The starting design is a 91-residue helical minibinder, and the modelling finds no convincing way for it to sit on its target, a type II toxin-antitoxin system toxin of the RelE/ParE family. Every structure and binding outcome here is a computer prediction, not a measurement.

Target sequence: MDSGTEIIWRDEAKEDFRDALQYLSRSSLRYTEQWVDELNRKLTLLATFPEMGRIVPEKNTSFFREILVGKYRVLYIYLQKTITIVAIRHSASDVDRIQ

Starting design: MKKKLEDMTDEEREKELGKRYVKKYLKAVKKAEKAGEVDPGEAEKYEKAIKSVNPDGSEKSWEDIILAFLILAVELYKEFVEAVKKKRKKQ

Predicted starting complex, target first:
Amino acid sequence: MDSGTEIIWRDEAKEDFRDALQYLSRSSLRYTEQWVDELNRKLTLLATFPEMGRIVPEKNTSFFREILVGKYRVLYIYLQKTITIVAIRHSASDVDRIQ
Amino acid sequence: MKKKLEDMTDEEREKELGKRYVKKYLKAVKKAEKAGEVDPGEAEKYEKAIKSVNPDGSEKSWEDIILAFLILAVELYKEFVEAVKKKRKKQ
């Protein structure tokens, strides 16, 4: 196996991570820790299987993919053996929105 | 005696998360060393790297510390896997 895949974070994704931590920790430190552990586990898996995330159709590009961590979508791009984390967005659902 | 979550400020919660994360990763490195999966010299290197994410008196935001630690943890895991592969291949 070669040197493996590098993961880097865009500034927007770093801000999203900070926002998620702050939001989650107001409800439960234990859940927040578990969420960060799950994120770490999936990022580690992602470094081994960079294309495991599903393609994100609303971005209309072939490079955008996502994985799910709890209720969050972690959006990334995989190019040239580099994974770039571009955003972390809360999964909004029709149940979470009032029509 | 433990402080309730609703009595903590945002900063206190974030600091507690950072401490829990550092402690957890230090335990993981020690566990790998005891299992023979990481040499003692490599374990010391990893422990220094983990501790450098949360330096003594520098007041980076705790979100930044946890993020830096998350990035470091992915790199450390990749190094653990490579080190274990070398040990298994030699033995």

Each mutant is made from the best design so far and compared with it. Mutations are always in the binder, and target residues are identified as such.

The first mutant is Leu17→Tyr/Val74→Ser, in helices 1 and 3, where neither original residue has a known partner. If the binder takes on this pair, its predicted engagement with the target is impaired. There is still no reliable pose, so contacts cannot explain the decline, and the starting design stays.

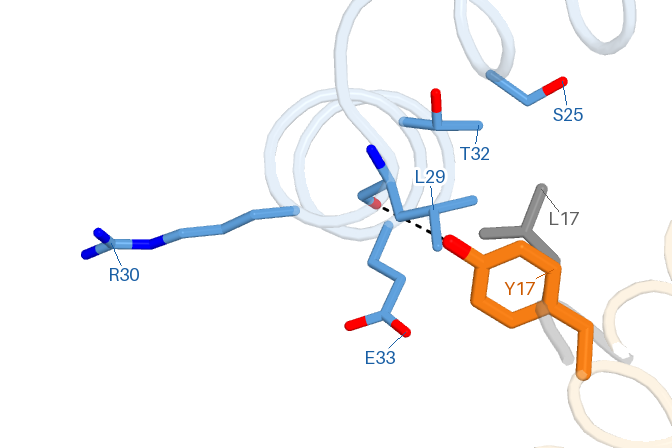
Leu17→Tyr near target Leu29, Thr32 and Glu33, with the old side chain gray, the new one orange and target residues blue, as in all close-ups. Each close-up shows one of several predicted models, with close polar atoms joined by dashes; the text counts only contacts that most of the models share.

Glu44→Ala/Tyr77→Phe removes a charge from helix 2 and a hydroxyl from helix 3, again at positions without assignable contacts. Predicted affinity shows no real departure from the starting design. The binder's placement remains uncertain, and neither mutation is kept.

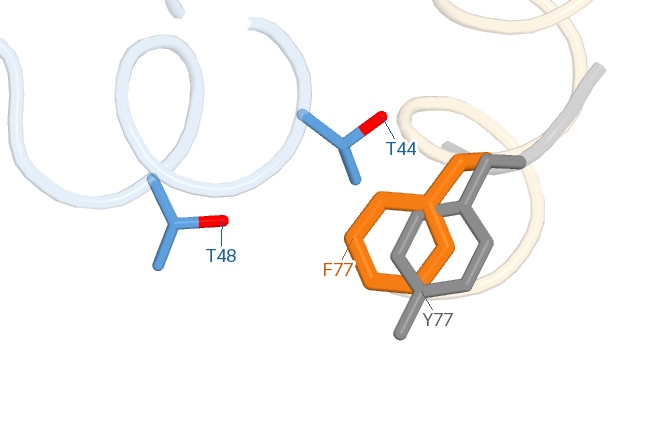
Tyr77→Phe near target Thr44 and Thr48.

Glu63→Phe replaces an acidic side chain in helix 3, its partners unknown, with an aromatic ring. In silico, this should raise affinity greatly. The binder now takes a defined position, with helices 1 and 3 against the target and Phe63 resting on target Phe17 and Arg18. The ring probably supplies a hydrophobic anchor, since it can lie against both another ring and the aliphatic stem of an arginine, whereas a carboxylate is costly to bury. This becomes the best design so far.

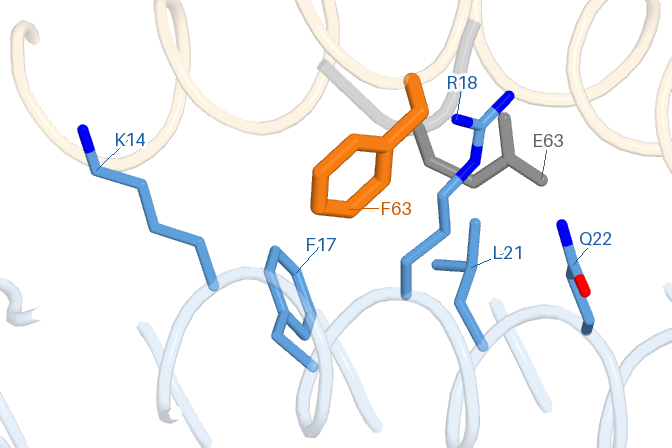
Glu63→Phe among target Lys14, Phe17, Arg18, Leu21 and Gln22.

Tyr21→Leu/Tyr77→Gly removes two aromatic rings. Tyr21, in helix 1, lies against target Glu33, Val36 and Asp37, hydrogen bonding to that aspartate and to the glutamate's backbone, while Tyr77 rests on target Thr44. With both mutations installed, the design is predicted to be a roughly equivalent binder, and they are not kept. Leu21 reaches only target Val36, Gly77 hardly meets target Thr44, and Arg20 loses its salt bridge to target Glu33. New packing by Lys24 on that glutamate and by Phe63 on target Leu21 may compensate.

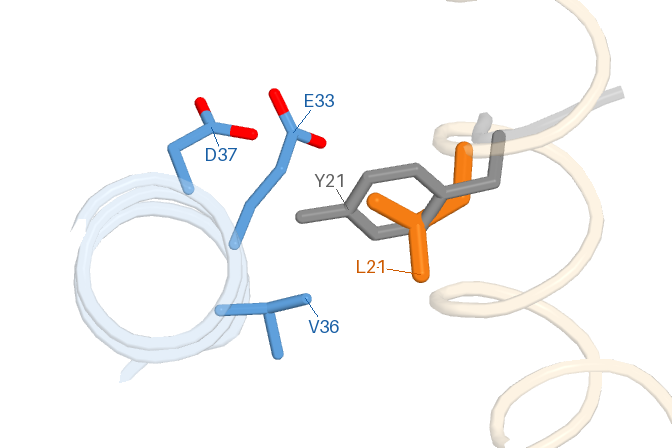
Tyr21→Leu beside target Glu33, Val36 and Asp37.

Lys78→Gln alters a helix 3 residue that hydrogen bonds to the backbone of target Thr5 and touches target Ala47. Next to the best design so far, this variant is expected to bind about equally well. Glutamine preserves both interactions, suggesting that a neutral hydrogen-bond donor can serve here. Lys78 stays.

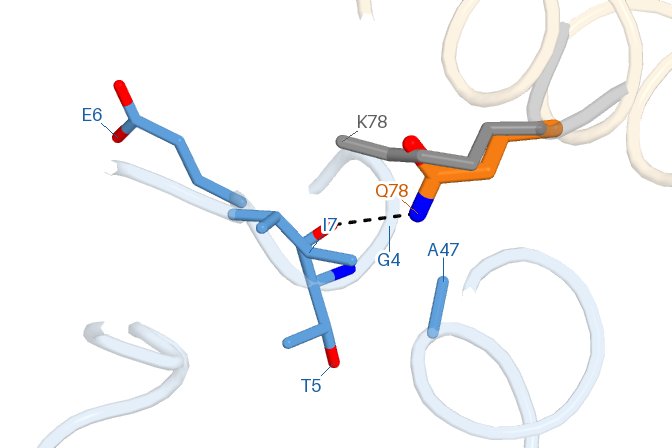
Lys78→Gln near target Thr5, Ile7 and Ala47.

Ile66→Val/Tyr77→Phe trims two helix 3 residues, which touch target Leu21 and Thr44 respectively. If the binder takes on these mutations, its modelled engagement is severely impaired, so they are dropped. Val66 meets target Phe17 instead, Phe77 has no lasting partner, and Glu14 leaves target Leu21. Since glycine was tolerated at position 77 in an earlier pair, suspicion falls on the valine, though this mutant cannot separate the two.

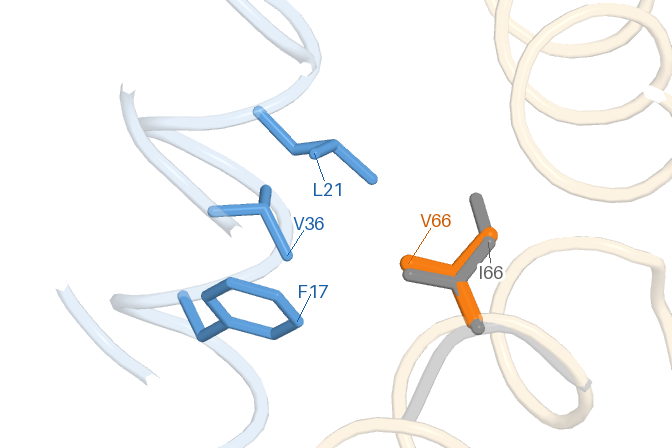
Ile66→Val beside target Phe17, Leu21 and Val36.

Asp10→Tyr/Ile71→Trp adds bulk to helices 1 and 3. Asp10 touches target Gln22 and forms a salt bridge with target Arg26, while Ile71 just grazes target Trp9. Predicted affinity declines from the best design so far. Tyr10 spreads over target Arg18, Leu21 and Gln22, but the salt bridge is gone, as is the hydrogen bond from Glu14 to target Gln22. Trp71 only brushes target Ile7. The added packing may not repay the lost polar interactions, and the pair is set aside.

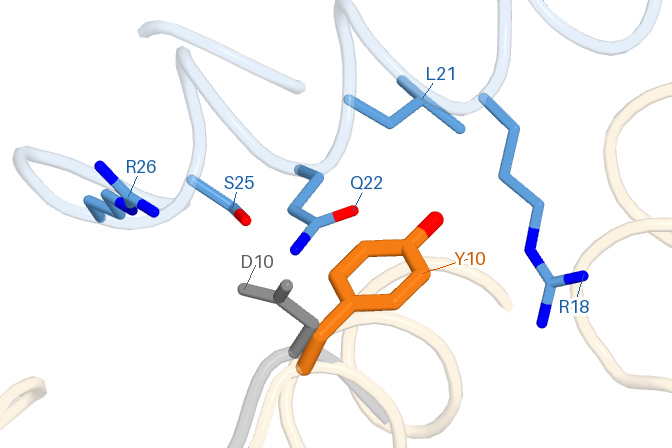
Asp10→Tyr near target Arg18, Leu21, Gln22 and Arg26.

Arg20→Lys/Tyr77→Asn changes a helix 1 arginine, which lies on target Leu29 and Glu33 and pairs with the latter's charge, along with the tyrosine on target Thr44. In silico, the pair should raise affinity. Lys20 keeps the salt bridge and Asn77 still touches the threonine. Elsewhere Phe63, Phe69 and Val74 gain packing on target Leu21, Asn40 and Ile7 respectively, while Glu14 leaves target Leu21 and Leu70 leaves target Leu43. The smaller side chains may let helix 3 settle more favorably, but neither can be credited alone. Both join Phe63 in the best design so far.

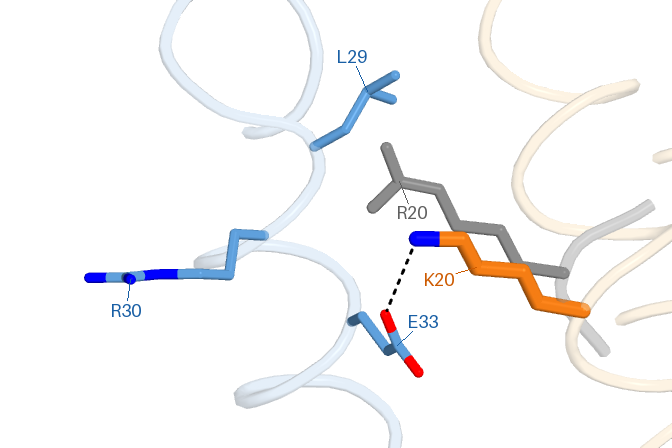
Arg20→Lys beside target Leu29, Arg30 and Glu33.

Tyr25→Gln/Lys78→Arg changes a helix 1 tyrosine with no persistent target contact and the lysine that bonds to the backbone of target Thr5. With these installed, the design is predicted to be a far inferior binder. Arg78 keeps that bond and adds contact with target Gly4, while Gln25 skims target Asp37. However, Tyr21 loses its hold on target Glu33 and Leu17 leaves target Leu21, suggesting that helix 1 is less well seated. Neither mutation is kept.

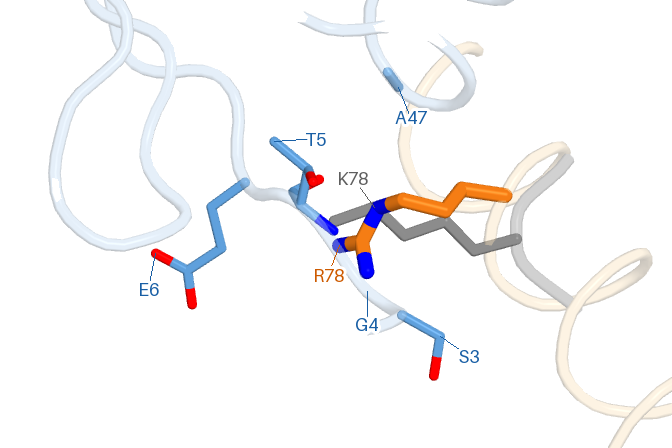
Lys78→Arg near target Gly4, Thr5 and Ala47.

Asn54→Leu/Lys78→Arg combines the same replacement of the backbone-bonding lysine with a change at a loop residue that has no regular target partner. Next to the best design so far, this variant is computed to bind far worse and is discarded. Leu54 finds no partner either, and Arg78 bonds to the backbone of target Ser3 instead. Phe69 and Val74 lose their packing on target Asn40 and Ile7, although Leu70 regains target Leu43. Arginine may displace helix 3, or leucine may disturb the loop.

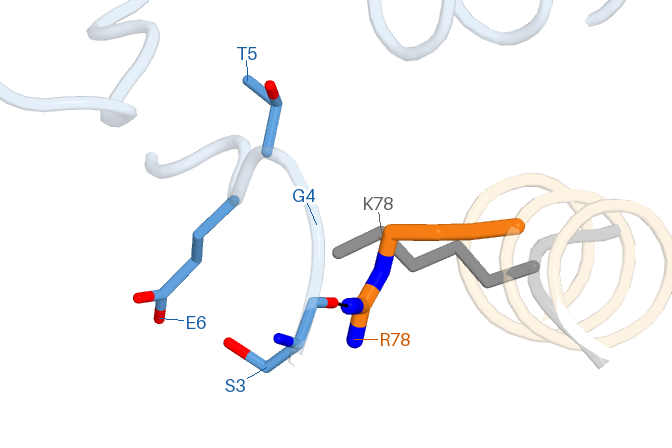
Lys78→Arg near target Ser3, Gly4, Thr5 and Glu6.

Tyr25→Gln/Pro40→Lys alters residues in helices 1 and 2 that do not consistently touch the target. If the binder takes on both, its predicted engagement is greatly impaired, and the pair is dropped. The new residues also stay off the interface, yet Glu14 loses its salt bridge to target Arg18, Leu17 leaves target Leu21, and Tyr21 loses its bond to the backbone of target Glu33. Both mutants containing Gln25 loosen helix 1 contacts, so Tyr25 may support the binder's shape, although neither isolates it.

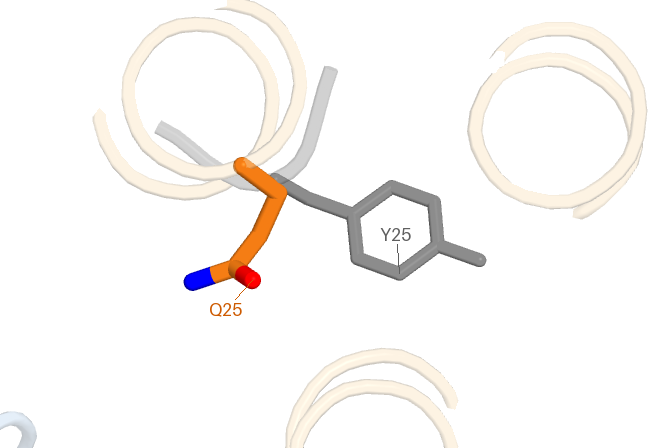
Tyr25→Gln, with no target residue close enough to draw.

Leu76→Ile moves a side-chain branch at a helix 3 position without a stable target contact. Predicted affinity falls steeply from the best design so far, so Leu76 stays. Ile76 is likewise unengaged, but Phe69 and Val74 release target Asn40 and Ile7, while Leu70 and Lys78 pick up target Leu43 and Ala47. The effect is presumably indirect: isoleucine branches nearer the backbone, suits helices less well and could alter the binder's internal packing.

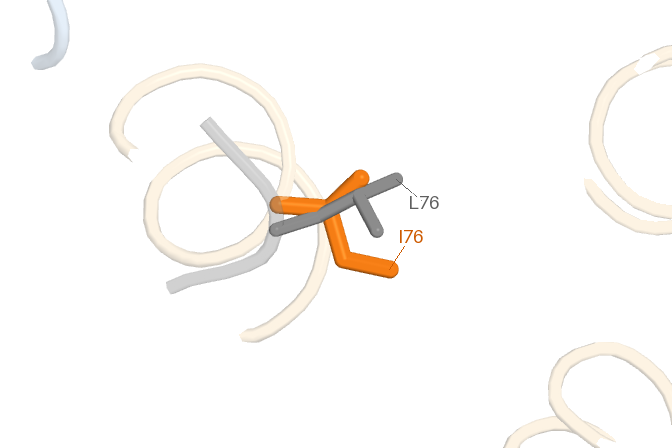
Leu76→Ile, with no target residue near enough to show.

Leu67→Phe enlarges a helix 3 residue nestled against target Trp9, Lys14 and Phe17. In silico, this should lower affinity. Phe67 has the same partners, but in helix 1 Arg13 loses its hydrogen bond to target Ser25 and Tyr21 its packing on target Asp37. Leucine probably fills the space already, so that a ring nudges the rest of the binder. Leu67 is retained.

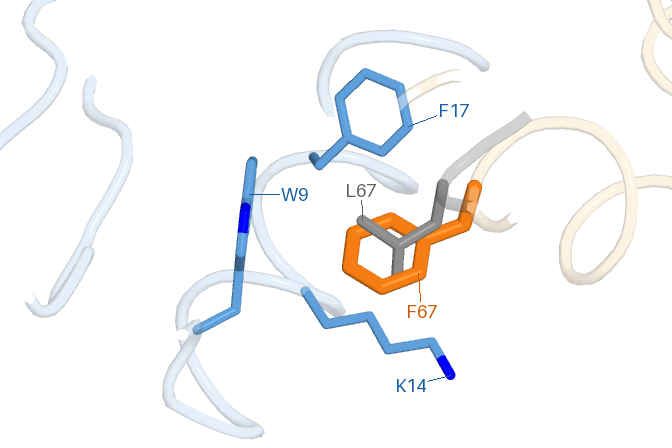
Leu67→Phe against target Trp9, Lys14 and Phe17.

Ile66→Val now comes alone, in a design where Ile66 rests on target Phe17. With it installed, the design is expected to be a much inferior binder. Val66 touches target Phe17 and Leu21, yet Arg13, Leu17 and Phe69 lose interactions with target Ser25, Leu21 and Asn40 respectively. Removing one carbon is enough for a large predicted loss, in keeping with the earlier pair containing this mutation. Isoleucine stays, its volume perhaps needed to seat the helices.

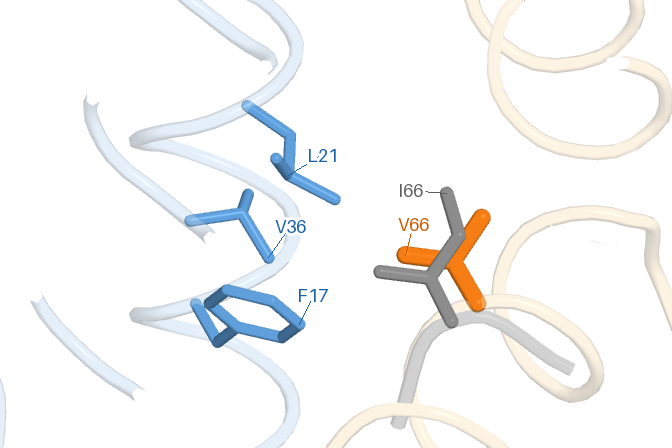
Ile66→Val near target Phe17, Leu21 and Val36.

Leu70→Trp puts the largest side chain in the middle of helix 3, where leucine contacts target Trp9, Phe17, Leu39 and Asn40. Next to the best design so far, this variant is predicted to bind far worse. Trp70 keeps target Trp9 and Asn40 and reaches target Leu43, but gives up target Phe17 and Leu39. The salt bridge from Lys20 to target Glu33 also breaks. The rigid indole seems too large for this hollow, and Leu70 stays.

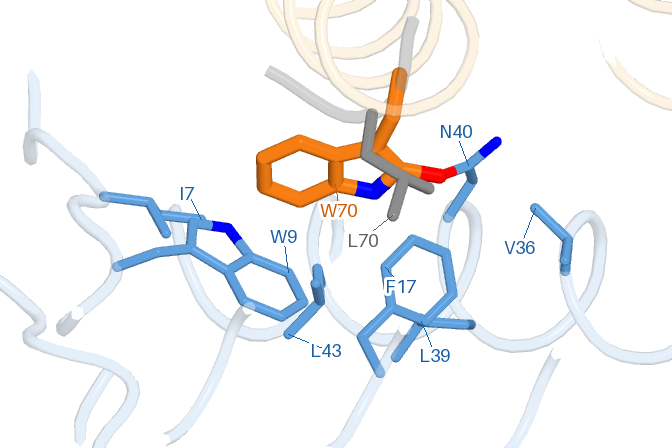
Leu70→Trp among target Trp9, Phe17, Leu39, Asn40 and Leu43.

Lys78→Ser shortens the side chain that bonds to the backbone of target Thr5. If the binder takes this on, its computed engagement is impaired, so lysine remains. Ser78 loses the bond and only grazes target Thr44 and Ala47. Given that glutamine was tolerated, reach appears to matter more than charge. Length may not be sufficient, however, since both pairs containing Arg78 fared badly.

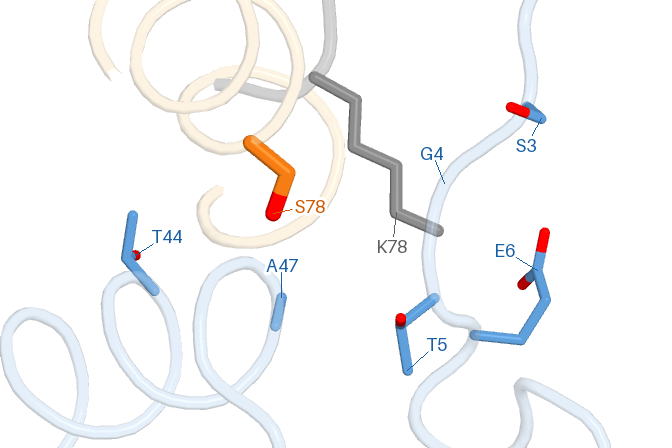
Lys78→Ser near target Thr5, Thr44 and Ala47.

Lys20→Leu/Lys86→Glu removes the lysine paired with target Glu33 and reverses a helix 3 charge that has no steady target partner. Predicted affinity drops sharply from the best design so far. Leu20 touches the glutamate but cannot balance its charge, and Glu86 remains unengaged. Despite some new packing elsewhere, Arg13 loses its bond to target Ser25 and its contact with target Leu29. The missing salt bridge is a plausible cause, though the charge reversal may contribute. Neither is kept.

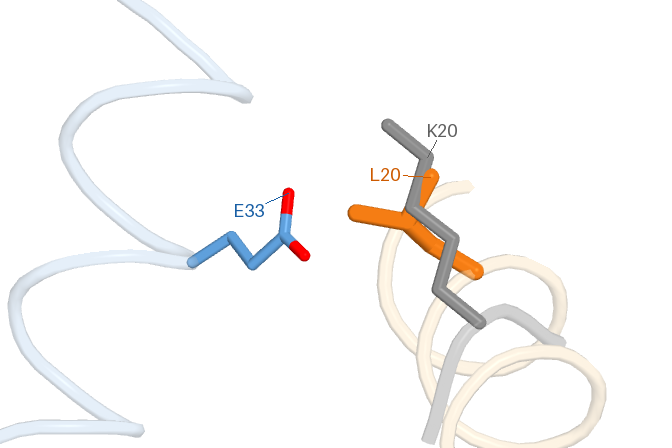
Lys20→Leu beside target Glu33.

Asp10→Gln neutralizes the residue that touches target Gln22 and pairs with target Arg26. In silico, this should lower affinity greatly. Gln10 hydrogen bonds to target Ser25 while Arg13 loses its hold on that serine, and a new salt bridge from Asp64 to target Arg18 does not rescue the design. Both replacements tried at position 10 forfeit the pairing with target Arg26, which suggests that the negative charge matters. Asp10 stays.

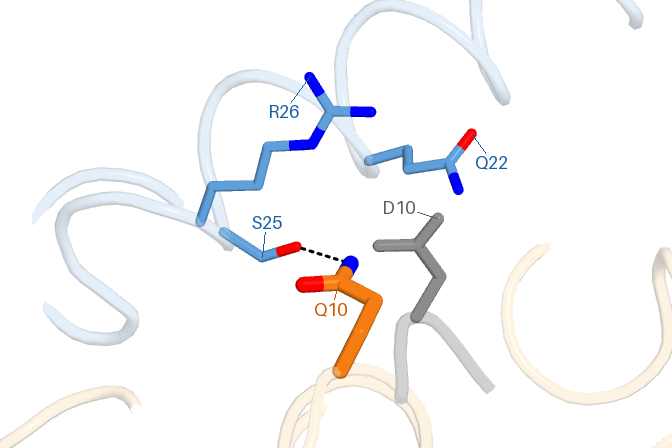
Asp10→Gln near target Gln22, Ser25 and Arg26.

Glu14→Phe/Lys20→Leu makes two charged helix 1 positions hydrophobic. Glu14 forms a salt bridge with target Arg18 and a hydrogen bond with target Gln22, and Lys20 pairs with target Glu33. With both mutations installed, the design is predicted to be an inferior binder, and they are not kept. Phe14 lies across target Arg18, Leu21 and Gln22, and Leu20 touches target Glu33, while Leu17 loses target Leu21 and Glu33. Nonpolar packing seems a poor substitute for charge pairing here, although the two effects cannot be separated.

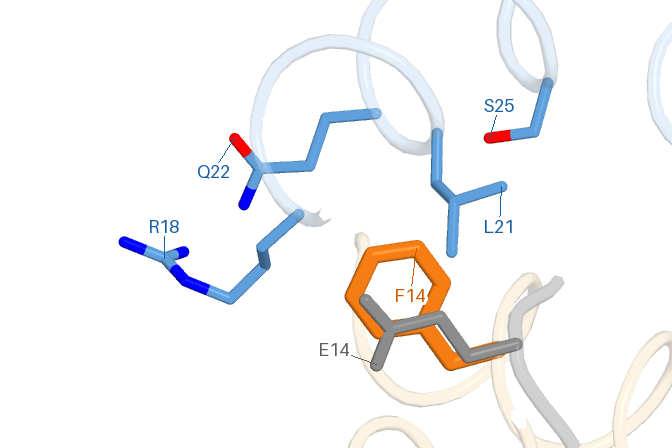
Glu14→Phe near target Arg18, Leu21, Gln22 and Ser25.

The best design overall carries Arg20→Lys/Glu63→Phe/Tyr77→Asn. It is predicted to bind far better than the starting design, and its interface is modelled with confidence.

Final design: MKKKLEDMTDEEREKELGKKYVKKYLKAVKKAEKAGEVDPGEAEKYEKAIKSVNPDGSEKSWFDIILAFLILAVELNKEFVEAVKKKRKKQ

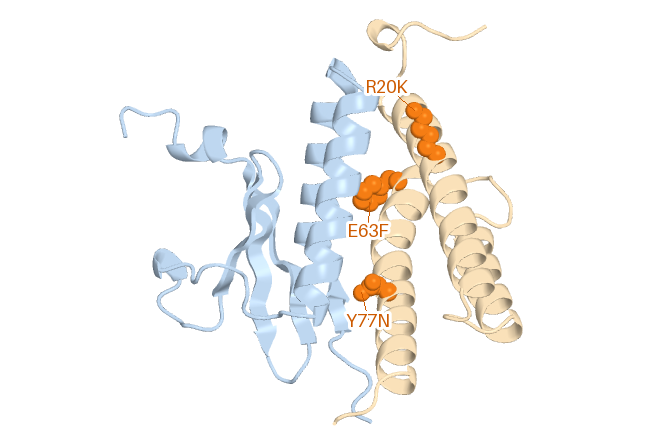
The whole final complex, with the target pale blue, the binder pale orange and the side chains that differ from the start shown as orange spheres.

Against this target, the predictions favor a closely fitted hydrophobic face on helix 3. An aromatic ring at position 63, against target Phe17, Arg18 and Leu21, gives the clearest gain. Ile66, Leu67 and Leu70 cover the patch around target Trp9 and Phe17, with Ile71 alongside and Val74 extending to target Ile7 and Leu43. Position 78 suits a long donor, lysine or glutamine, that reaches the backbone of target Thr5. Position 77 needs no ring, and asparagine there is favored together with Lys20.

On helix 1, the predictions favor complementary charges around the packing of Leu17: Asp10 for target Arg26, Glu14 for target Arg18, and Lys20 and Lys24 for the acidic patch of target Glu33 and Asp37. Tyr21 hydrogen bonds to that patch too, though it was replaceable in one pair.

The predictions disfavor shrinking position 66 to valine, putting aromatics at 67 or 70, shortening 78 to serine and trading helix 1 salt bridges for neutral side chains. They also counsel care away from the interface, at Leu76 and possibly Tyr25, where side chains may hold the binding helices in place.